# Designing a minibinder against a Lysobacter UrcA family protein

The target is a UrcA family protein from Lysobacter, and the sequence used here may be just one domain of it. Its binding site runs along an exposed β-strand and takes in neighboring strands, loops and helices. All structures and binding outcomes here are computed, and none is measured.

Target sequence: MLIGVSAAGSAVAQEPTDLNTITVLAPRITYQTTRDRESAIPKKLEIAQKSAMVDYGDLDLTRTADLYTLKGRVEAAATRICGELTELFPDGTPSTTVCTRRATDDAMAQVERTARNASR

Starting binder, 65 residues: QSPEERERAERAREFLRALEERLGVEIVVVGDRLPFANYSAEELRRMLDSVNDPEALERFLAAFQ

Structure prediction before any mutation:
């Protein structure tokens, strides 16, 4: 007397890959310094960029609640990597606010495409 | 890392070196992502051709954010 109907999800065996991820890419943060005027040392430019991968393999993007969960993960990732960039270059451009907005907007476009494809 | 990703990274590094030479600046890259690795060789060439002097650097960086 065993009740043995399990939903067999076809699990595709996965190697370490970017499957089921959204890439959050921050804009480049730049900071220029002027060298000593009496020196021949050229102006210095520092450029930093960071990204993060946000996993959604645990979510069903056809469900509204899960879609909002993914958007929250994207927003948190953008805030984190732009905060890290600000710690490296507090006076860098663009500002943390602009960095976060741009990283979020780009990643949200990915989320929307991914969710649309999942409903097919 | 795929062979294509390595090639794009190498092109981005060459572009940054060329930019340093063109503008007479020292460029230091920080972080976990190499800037400009998302552009093709032709795009990078056009970008480099568009930067003629050190004042153009700020305009260039703002335009390609």
């Amino acid at each position: 007397m065993l009740i043995g109907v399990s939903a067999a999800g076809s699990a595709v065996a996965q190697e370490p890959t970017d499957l089921n991820t959204i890439t959050v890419l921050a804009p480049r943060i730049t900071y220029q310094t002027t060298r000593d005027r009496e020196s021949a040392i050229p102006k210095k430019l520092e450029i930093a960029q960071k990204s993060a991968m946000v996993d959604y393999g645990d979510l069903d993007l056809t469900r509204t609640a899960d879609l909002y969960t993914l958007k929250g993960r994207v927003e948190a990732a953008a805030t984190r990597i732009c905060g890290e960039l600000t710690e490296l270059f507090p006076d860098g451009t663009p500002s943390t606010t602009v960095c976060t907005r741009r990283a979020t907007d780009d990643a949200m476009a990915q989320v929307e495409r991914t969710a649309r494809n999942a409903s097919r | 890392q795929s062979p294509e990703e390595r090639e794009r990274a190498e092109r981005a590094r060459e572009f940054l070196r060329a930019l340093e030479e063109r503008l007479g600046v020292e460029i230091v890259v920080v972080g976990d992502r190499l800037p400009f690795a998302n552009y093709s060789a032709e795009e990078l060439r056009r970008m480099l051709d568009s930067v003629n002097d050190p004042e153009a650097l700020e305009r260039f960086l703002a335009a390609f954010q």

In the starting model, binder E26, V28, V30, D32 and R33 form backbone hydrogen bonds along the target stretch from K43 to S51. Binder P35, F36 and F64 meet target R28. Each variant is made from, and compared with, the template, meaning the best design so far. Edits always refer to binder residues.

## The paired strand and its flanks

The first variant is L16->H/E26->D/L34->E/L57->P. Binder E26 bonds to the backbone of target K43 and L45 and rests against K44, while the three leucines only graze target I47, Q49 and L45, respectively. The set seems to diminish predicted affinity. No reliable bound model emerges. A proline inside helix 3 could disturb the fold, but the four edits cannot be separated.

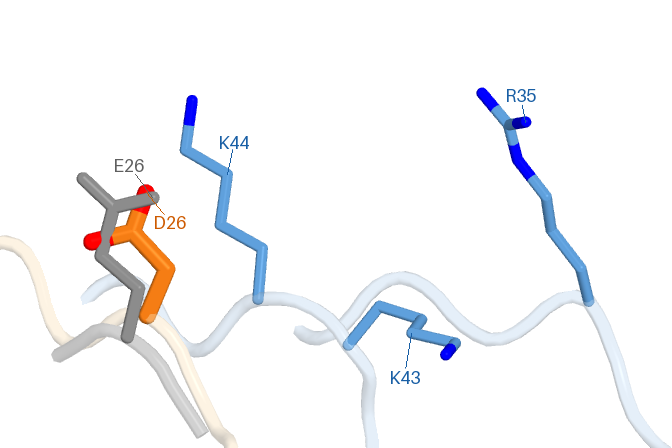
Close-up of E26->D near target R35, K43 and K44, with the old side chain gray, the new one orange and target residues blue. Here and below, any dashes link polar atoms that lie close in one sampled model; the text goes by what most predictions agree on, which may be fewer bonds.

L61->F changes a helix 3 residue that lies against target L45. With it, the binder is predicted to track the template closely. The ring reaches target T30 and I47 as well as L45, so there appears to be room for it, but the wider contact brings no clear gain and is not kept.

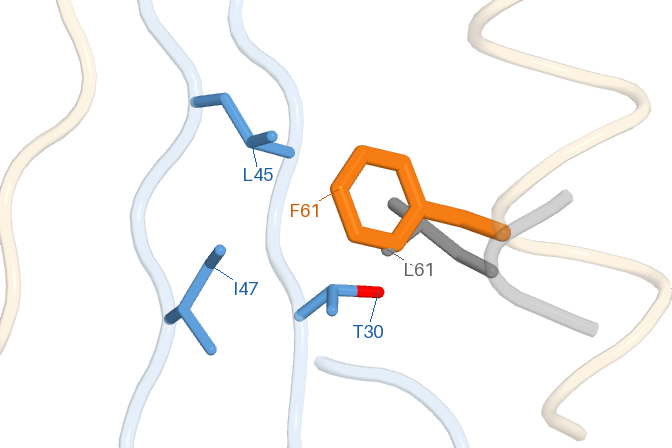
L61->F with target T30, L45 and I47.

V30->P replaces a valine that pairs with the backbone of target I47 and Q49 and touches L88 and F89. The edit makes predicted binding weaker. The binder's placement becomes uncertain, probably because proline lacks the amide hydrogen that strand pairing needs.

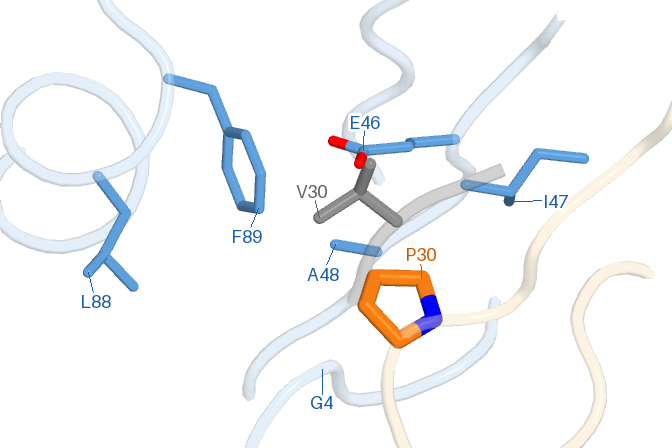
V30->P with target E46, I47, A48, L88 and F89.

E26->M/I27->A/V29->H/F36->L covers the pairing residue E26, the I27 side chain against target L45 and I47, a faint V29 contact with I47, and the F36 ring against target R28. It seems to cut predicted affinity sharply. No trustworthy complex is obtained. Shrinking I27 and F36 may remove useful nonpolar surface, though neither is tested alone.

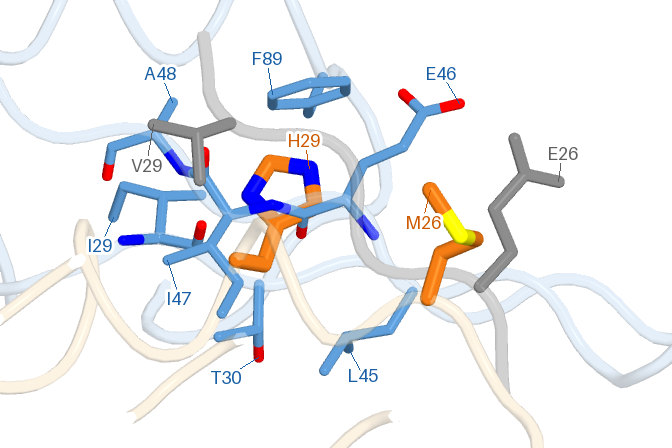
E26->M and V29->H laid onto the earlier pose, near target T30, L45, E46 and I47.

In P35->A/E58->R, the proline sits against target R28 and I47, and the glutamate only brushes target Q32. As long as this pair is included, the binder is expected to underperform the template. Its pose is unresolved. Alanine may loosen a loop that proline holds in shape, although the charge reversal could also matter.

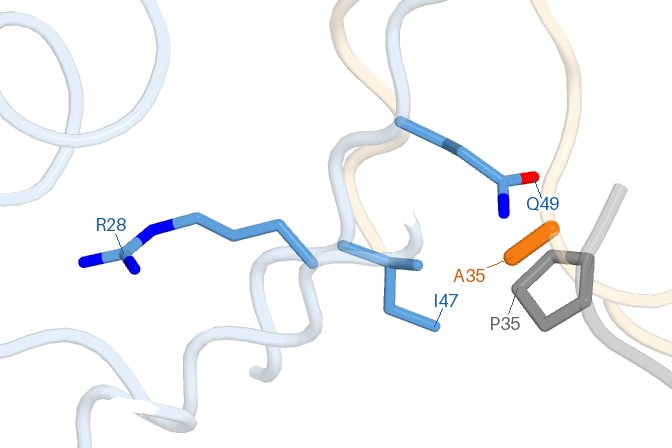
P35->A with target R28, I47 and Q49.

E26->I/V28->I/L34->K/F36->H alters two pairing residues, including V28, which bonds to target L45 and I47 and touches K44. Binder L34 skims target Q49, and F36 meets R28. The combination makes modelled binding much weaker. There is no dependable pose to inspect, but losing an acid and adding a lysine may suit this lysine-rich target strand poorly.

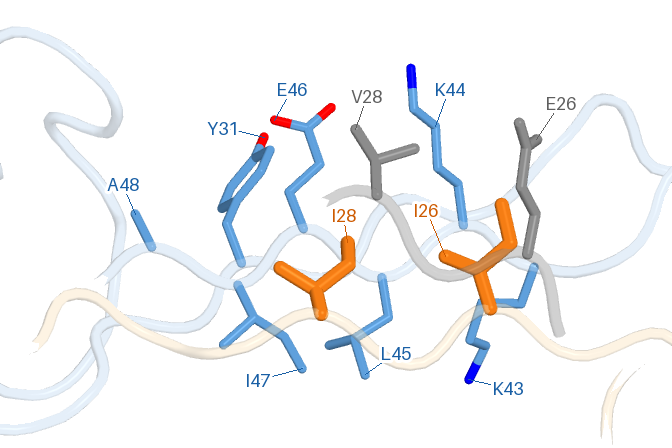
E26->I and V28->I laid onto the earlier pose, along target K43 to A48.

V25->T/V28->T swaps two valines, the first lightly touching target P42 and K43, the second paired with the target strand beside K44. This seems to lower predicted affinity. The complex cannot be modelled with confidence. Threonine has roughly valine's shape, so the added polarity at one or both positions is a plausible cause.

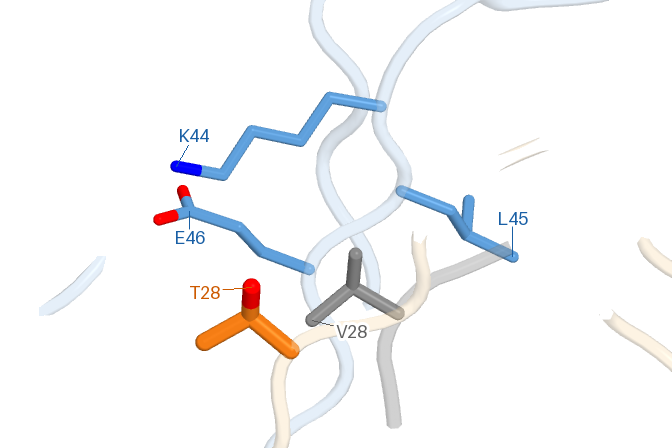
V28->T with target K44, L45 and E46.

V30->P/R33->L combines the proline at the I47 and Q49 pairing site with a change to R33, which touches target L25, Q49 and K50 and hydrogen bonds to Q49 and S51. With both included, the binder is predicted to fall behind the template. No convincing pose is found. The proline does this by itself, so little can be concluded about R33.

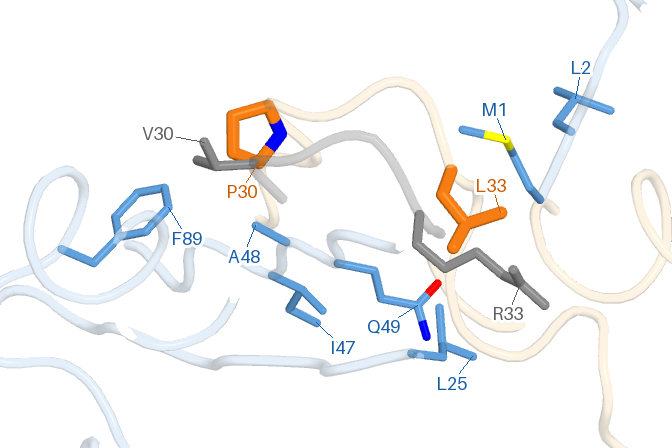
R33->L and V30->P with target L25, I47, A48, Q49 and F89.

E26->I/P35->M changes the glutamate beside target K44 and the proline against target R28 and I47. It makes computed binding far weaker. The binder again has no settled placement. Losing the acid, the loop's rigidity or both could be responsible.

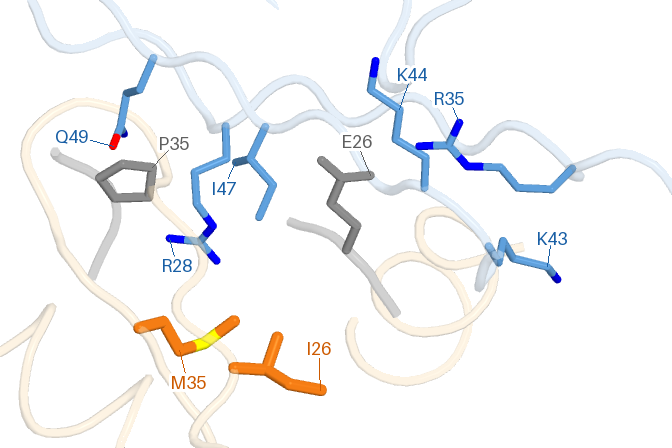
P35->M and E26->I laid onto the earlier pose, near target R28, K43, K44 and I47.

V30->K puts a long, charged side chain in place of the valine touching target L88 and F89. It seems to enhance predicted affinity, and the variant becomes the template. The lysine keeps the backbone bonds to target I47 and Q49, still lies against F89, and adds a salt bridge to E46. Binder Q65 also picks up target T93. Lysine probably fits because its hydrocarbon stem can cover the aromatic ring while its tip reaches the acid.

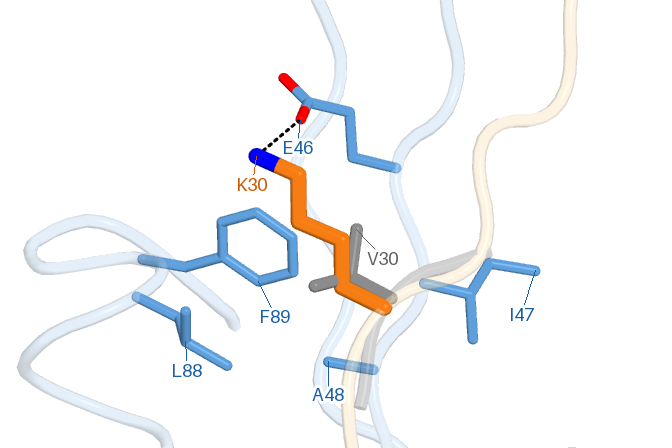
V30->K with target E46, I47, A48, L88 and F89.

## The helices and the ends of the strand

V25->I/F60->I edits a valine now resting on target P42 and a helix 3 phenylalanine with no steady target contact. With this pair, the binder is predicted to outbind the template, and both edits are carried forward. Binder I25 still meets P42, and I60 stays off the target. Binder A63 gains a backbone hydrogen bond to target R28, while the contacts of binder V28 with K44 and Q65 with T93 drop out. Helix 3 may settle differently, but the contacts do not show which edit helps.

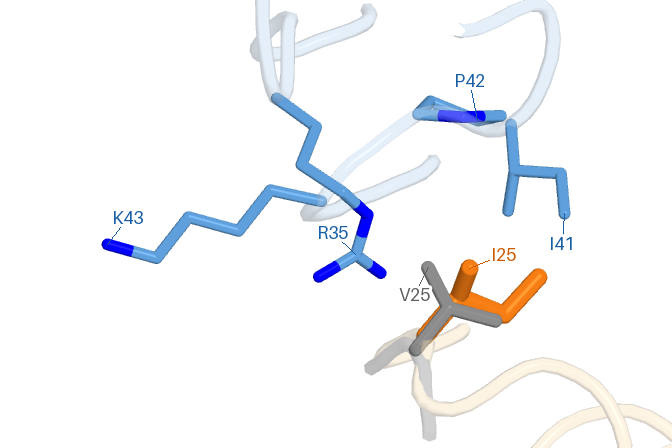
V25->I with target R35, I41, P42 and K43, the old binder laid onto the new pose.

E5->D shortens a helix 1 residue that just reaches target Q14. It makes predicted binding essentially no different, and the template stays. The aspartate has no lasting target contact, which suggests that the original one matters little.

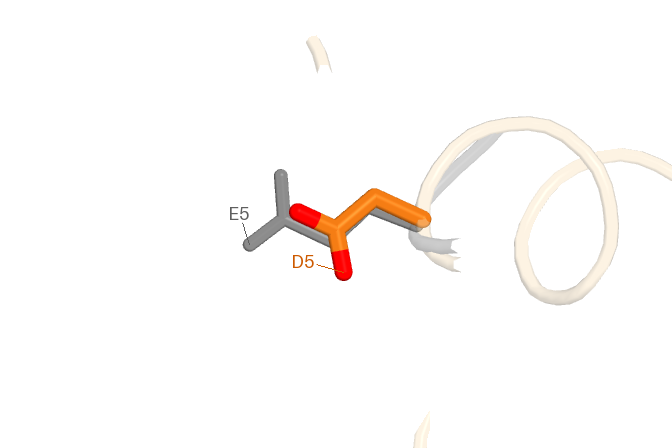
E5->D, the old binder laid onto the new pose, with no target residue near enough to draw.

Y39->E/P54->V changes a loop residue and a helix 3 residue, neither in steady contact with the target. The pair seems to leave predicted affinity intact and is not adopted here. Binder E39 forms a salt bridge with target R28, and V54 meets target A40 and I41, but binder G24 loses its backbone hydrogen bond to target R35. The gains and the loss may offset each other.

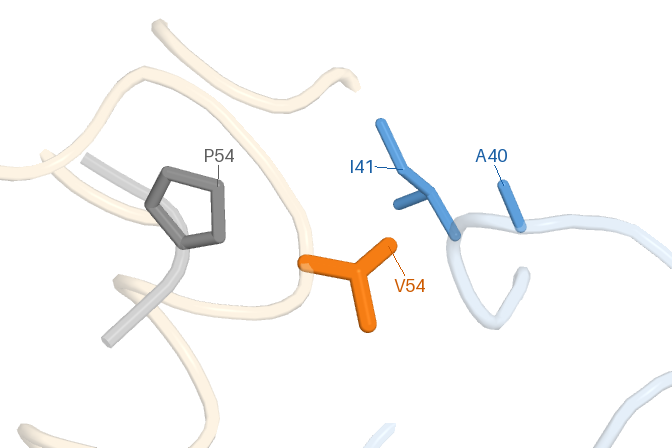
P54->V with target A40 and I41, the old binder laid onto the new pose.

G24->M/V28->I replaces that glycine, bonded to target R35, and the valine that pairs with target L45 and I47 and now touches E46. As long as both are present, the binder is expected to trail the template. The pose shifts and M24 loses the R35 bond, even though I28 keeps its pairing and adds target K44, and binder I25 reaches K43. The loop may need glycine's flexibility, or the larger isoleucine may displace the strand.

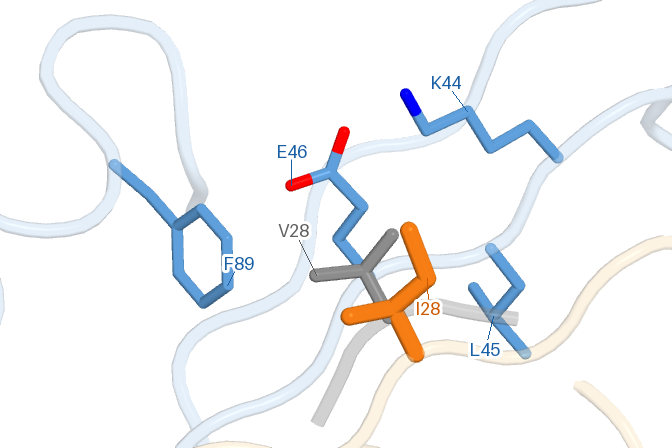
V28->I with target K44, L45, E46 and F89.

K30->I/P35->W edits the lysine, which in this template bonds to target I47 and touches L88 and F89, and the proline, now only at the edge of target R28. This makes predicted binding much weaker. No credible pose remains. Isoleucine cannot form a salt bridge and tryptophan may crowd the loop, but their shares are unknown.

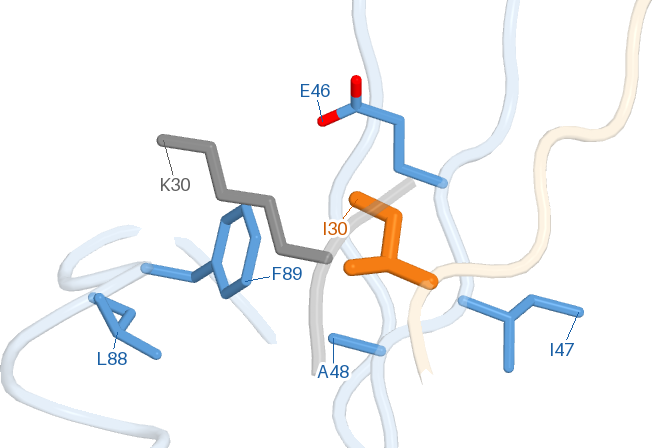
K30->I with target E46, I47, A48, L88 and F89.

## Helix 3 and the surface around target R28

Y39->E/P54->V/L61->I/F64->N joins the earlier pair, at positions without steady contacts, to two more helix 3 edits. Binder L61 now grazes target A40 and P42, and F64 lies on target L45 and I47. The set seems to raise predicted affinity, and all four edits enter the template.

The pose shifts. Binder E39 forms its salt bridge with target R28, V54 meets Q32, I61 lies against R28 and T30, and the N64 backbone bonds to R28. Binder Q65 gains contact with target P27 and a bond to the R28 backbone, and binder V28 regains K44. The bonds from binder G24 and A63 disappear, as does the K30 contact with target L88. Since Y39->E/P54->V alone is neutral, the gain probably needs one or both of the other edits, perhaps to let helix 3 close around R28.

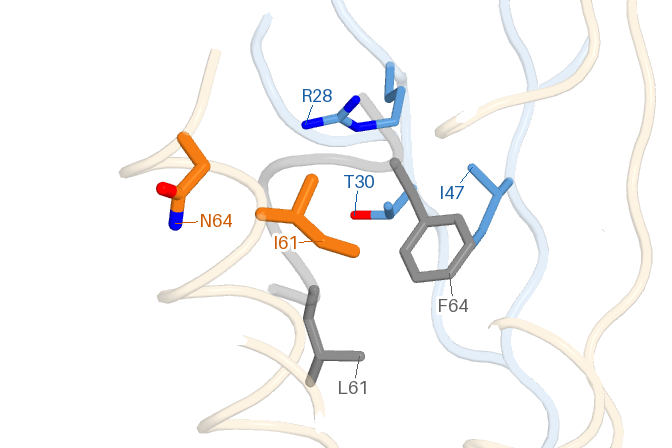
F64->N and L61->I with target R28, T30 and I47, the old binder laid onto the new pose.

L34->G/E39->L/V54->F/N64->F alters a leucine that skims target Q49, the valine on target Q32, and two partners of target R28. With these edits, the binder is predicted to fall far short of the template. Binder L39 loses the salt bridge and Q65 loses a hydrogen bond to R28, while F64 keeps the backbone bond. Binder F54 spreads across target Q32, P42 and L45, and I27 reaches L45. The extra nonpolar contact apparently fails to compensate, though glycine may also loosen the loop.

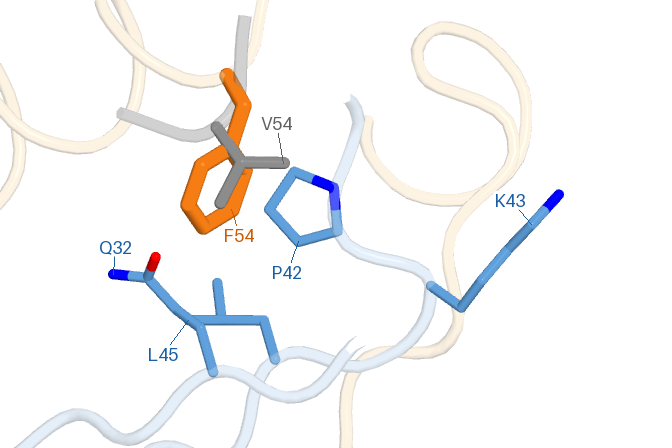
V54->F with target Q32, P42, K43 and L45.

E39->H/E55->R replaces the glutamate bridging to target R28 and another with no steady target contact. It makes modelled binding weaker. Binder H39 offers R28 a hydrogen bond in place of the salt bridge, and R55 stays clear of the target. The binder I61 backbone gains a bond to R28 as Q65 loses one. Removing negative charge near an arginine is a likely cost, although R55 may contribute.

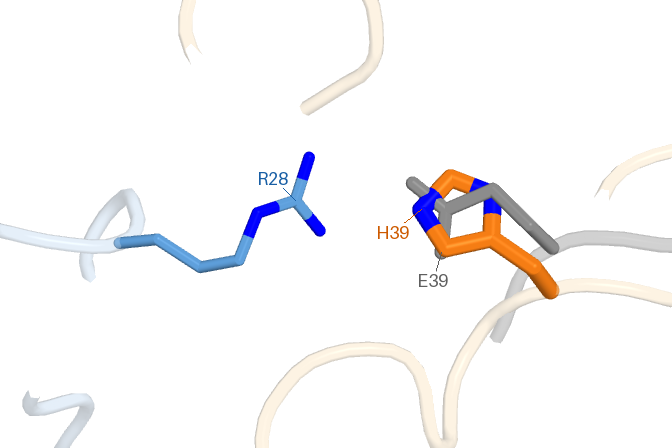
E39->H with target R28.

I61->P/Q65->I changes the isoleucine against target R28 and T30 and the terminal glutamine, which touches P27 and hydrogen bonds to R28. The pair seems to reduce predicted affinity. The pose moves, leaving P61 only faint contact with R28 and I65 with target D106. Binder N64 loses its R28 bond, while I27 gains target L45. Proline probably distorts the helix, and isoleucine lacks glutamine's polar side chain.

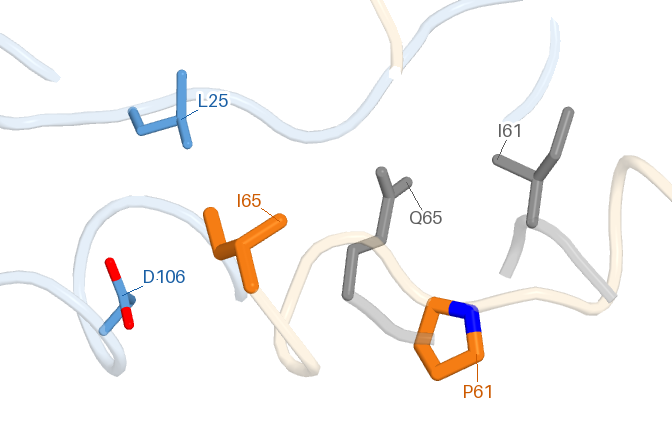
Q65->I and I61->P with target L25 and D106, the old binder laid onto the new pose.

## The complete interface

The best design carries V25->I/V30->K/Y39->E/P54->V/F60->I/L61->I/F64->N. It is predicted to bind far better than the starting binder, and its interface is modelled with confidence.

Final binder: QSPEERERAERAREFLRALEERLGIEIVVKGDRLPFANESAEELRRMLDSVNDVEALERIIAANQ

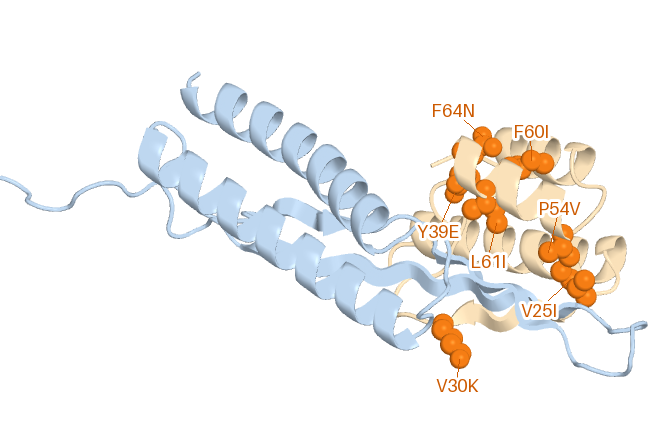
The whole final complex, with the target pale blue, the binder pale orange and side chains that differ from the start as orange spheres.

The predictions favor a binder that pairs its backbone with target K43 to S51 through positions 26, 28, 30, 32 and 33. Lysine at binder position 30 is the only individually isolated gain, reaching target E46 while covering F89. The favored design also keeps E26 and V28 beside target K44, an acidic D32 against K50, and R33 against L25, Q49 and K50. Nonpolar binder I27, P35 and L57 cover target I47 and L45.

The models also favor surrounding target R28 with an acid at binder position 39, nonpolar side chains at 35, 36 and 61, the backbone of 64, and a polar glutamine at 65. That preference rests on grouped edits and is less certain for any one position.

The predictions argue against proline at binder position 30 and, more tentatively, at 57 or 61. Every variant replacing binder E26, V28, P35, F36 or E39 scores lower, always in company with other edits. Added aromatic bulk at 54 or 61 widens the contact without a predicted gain.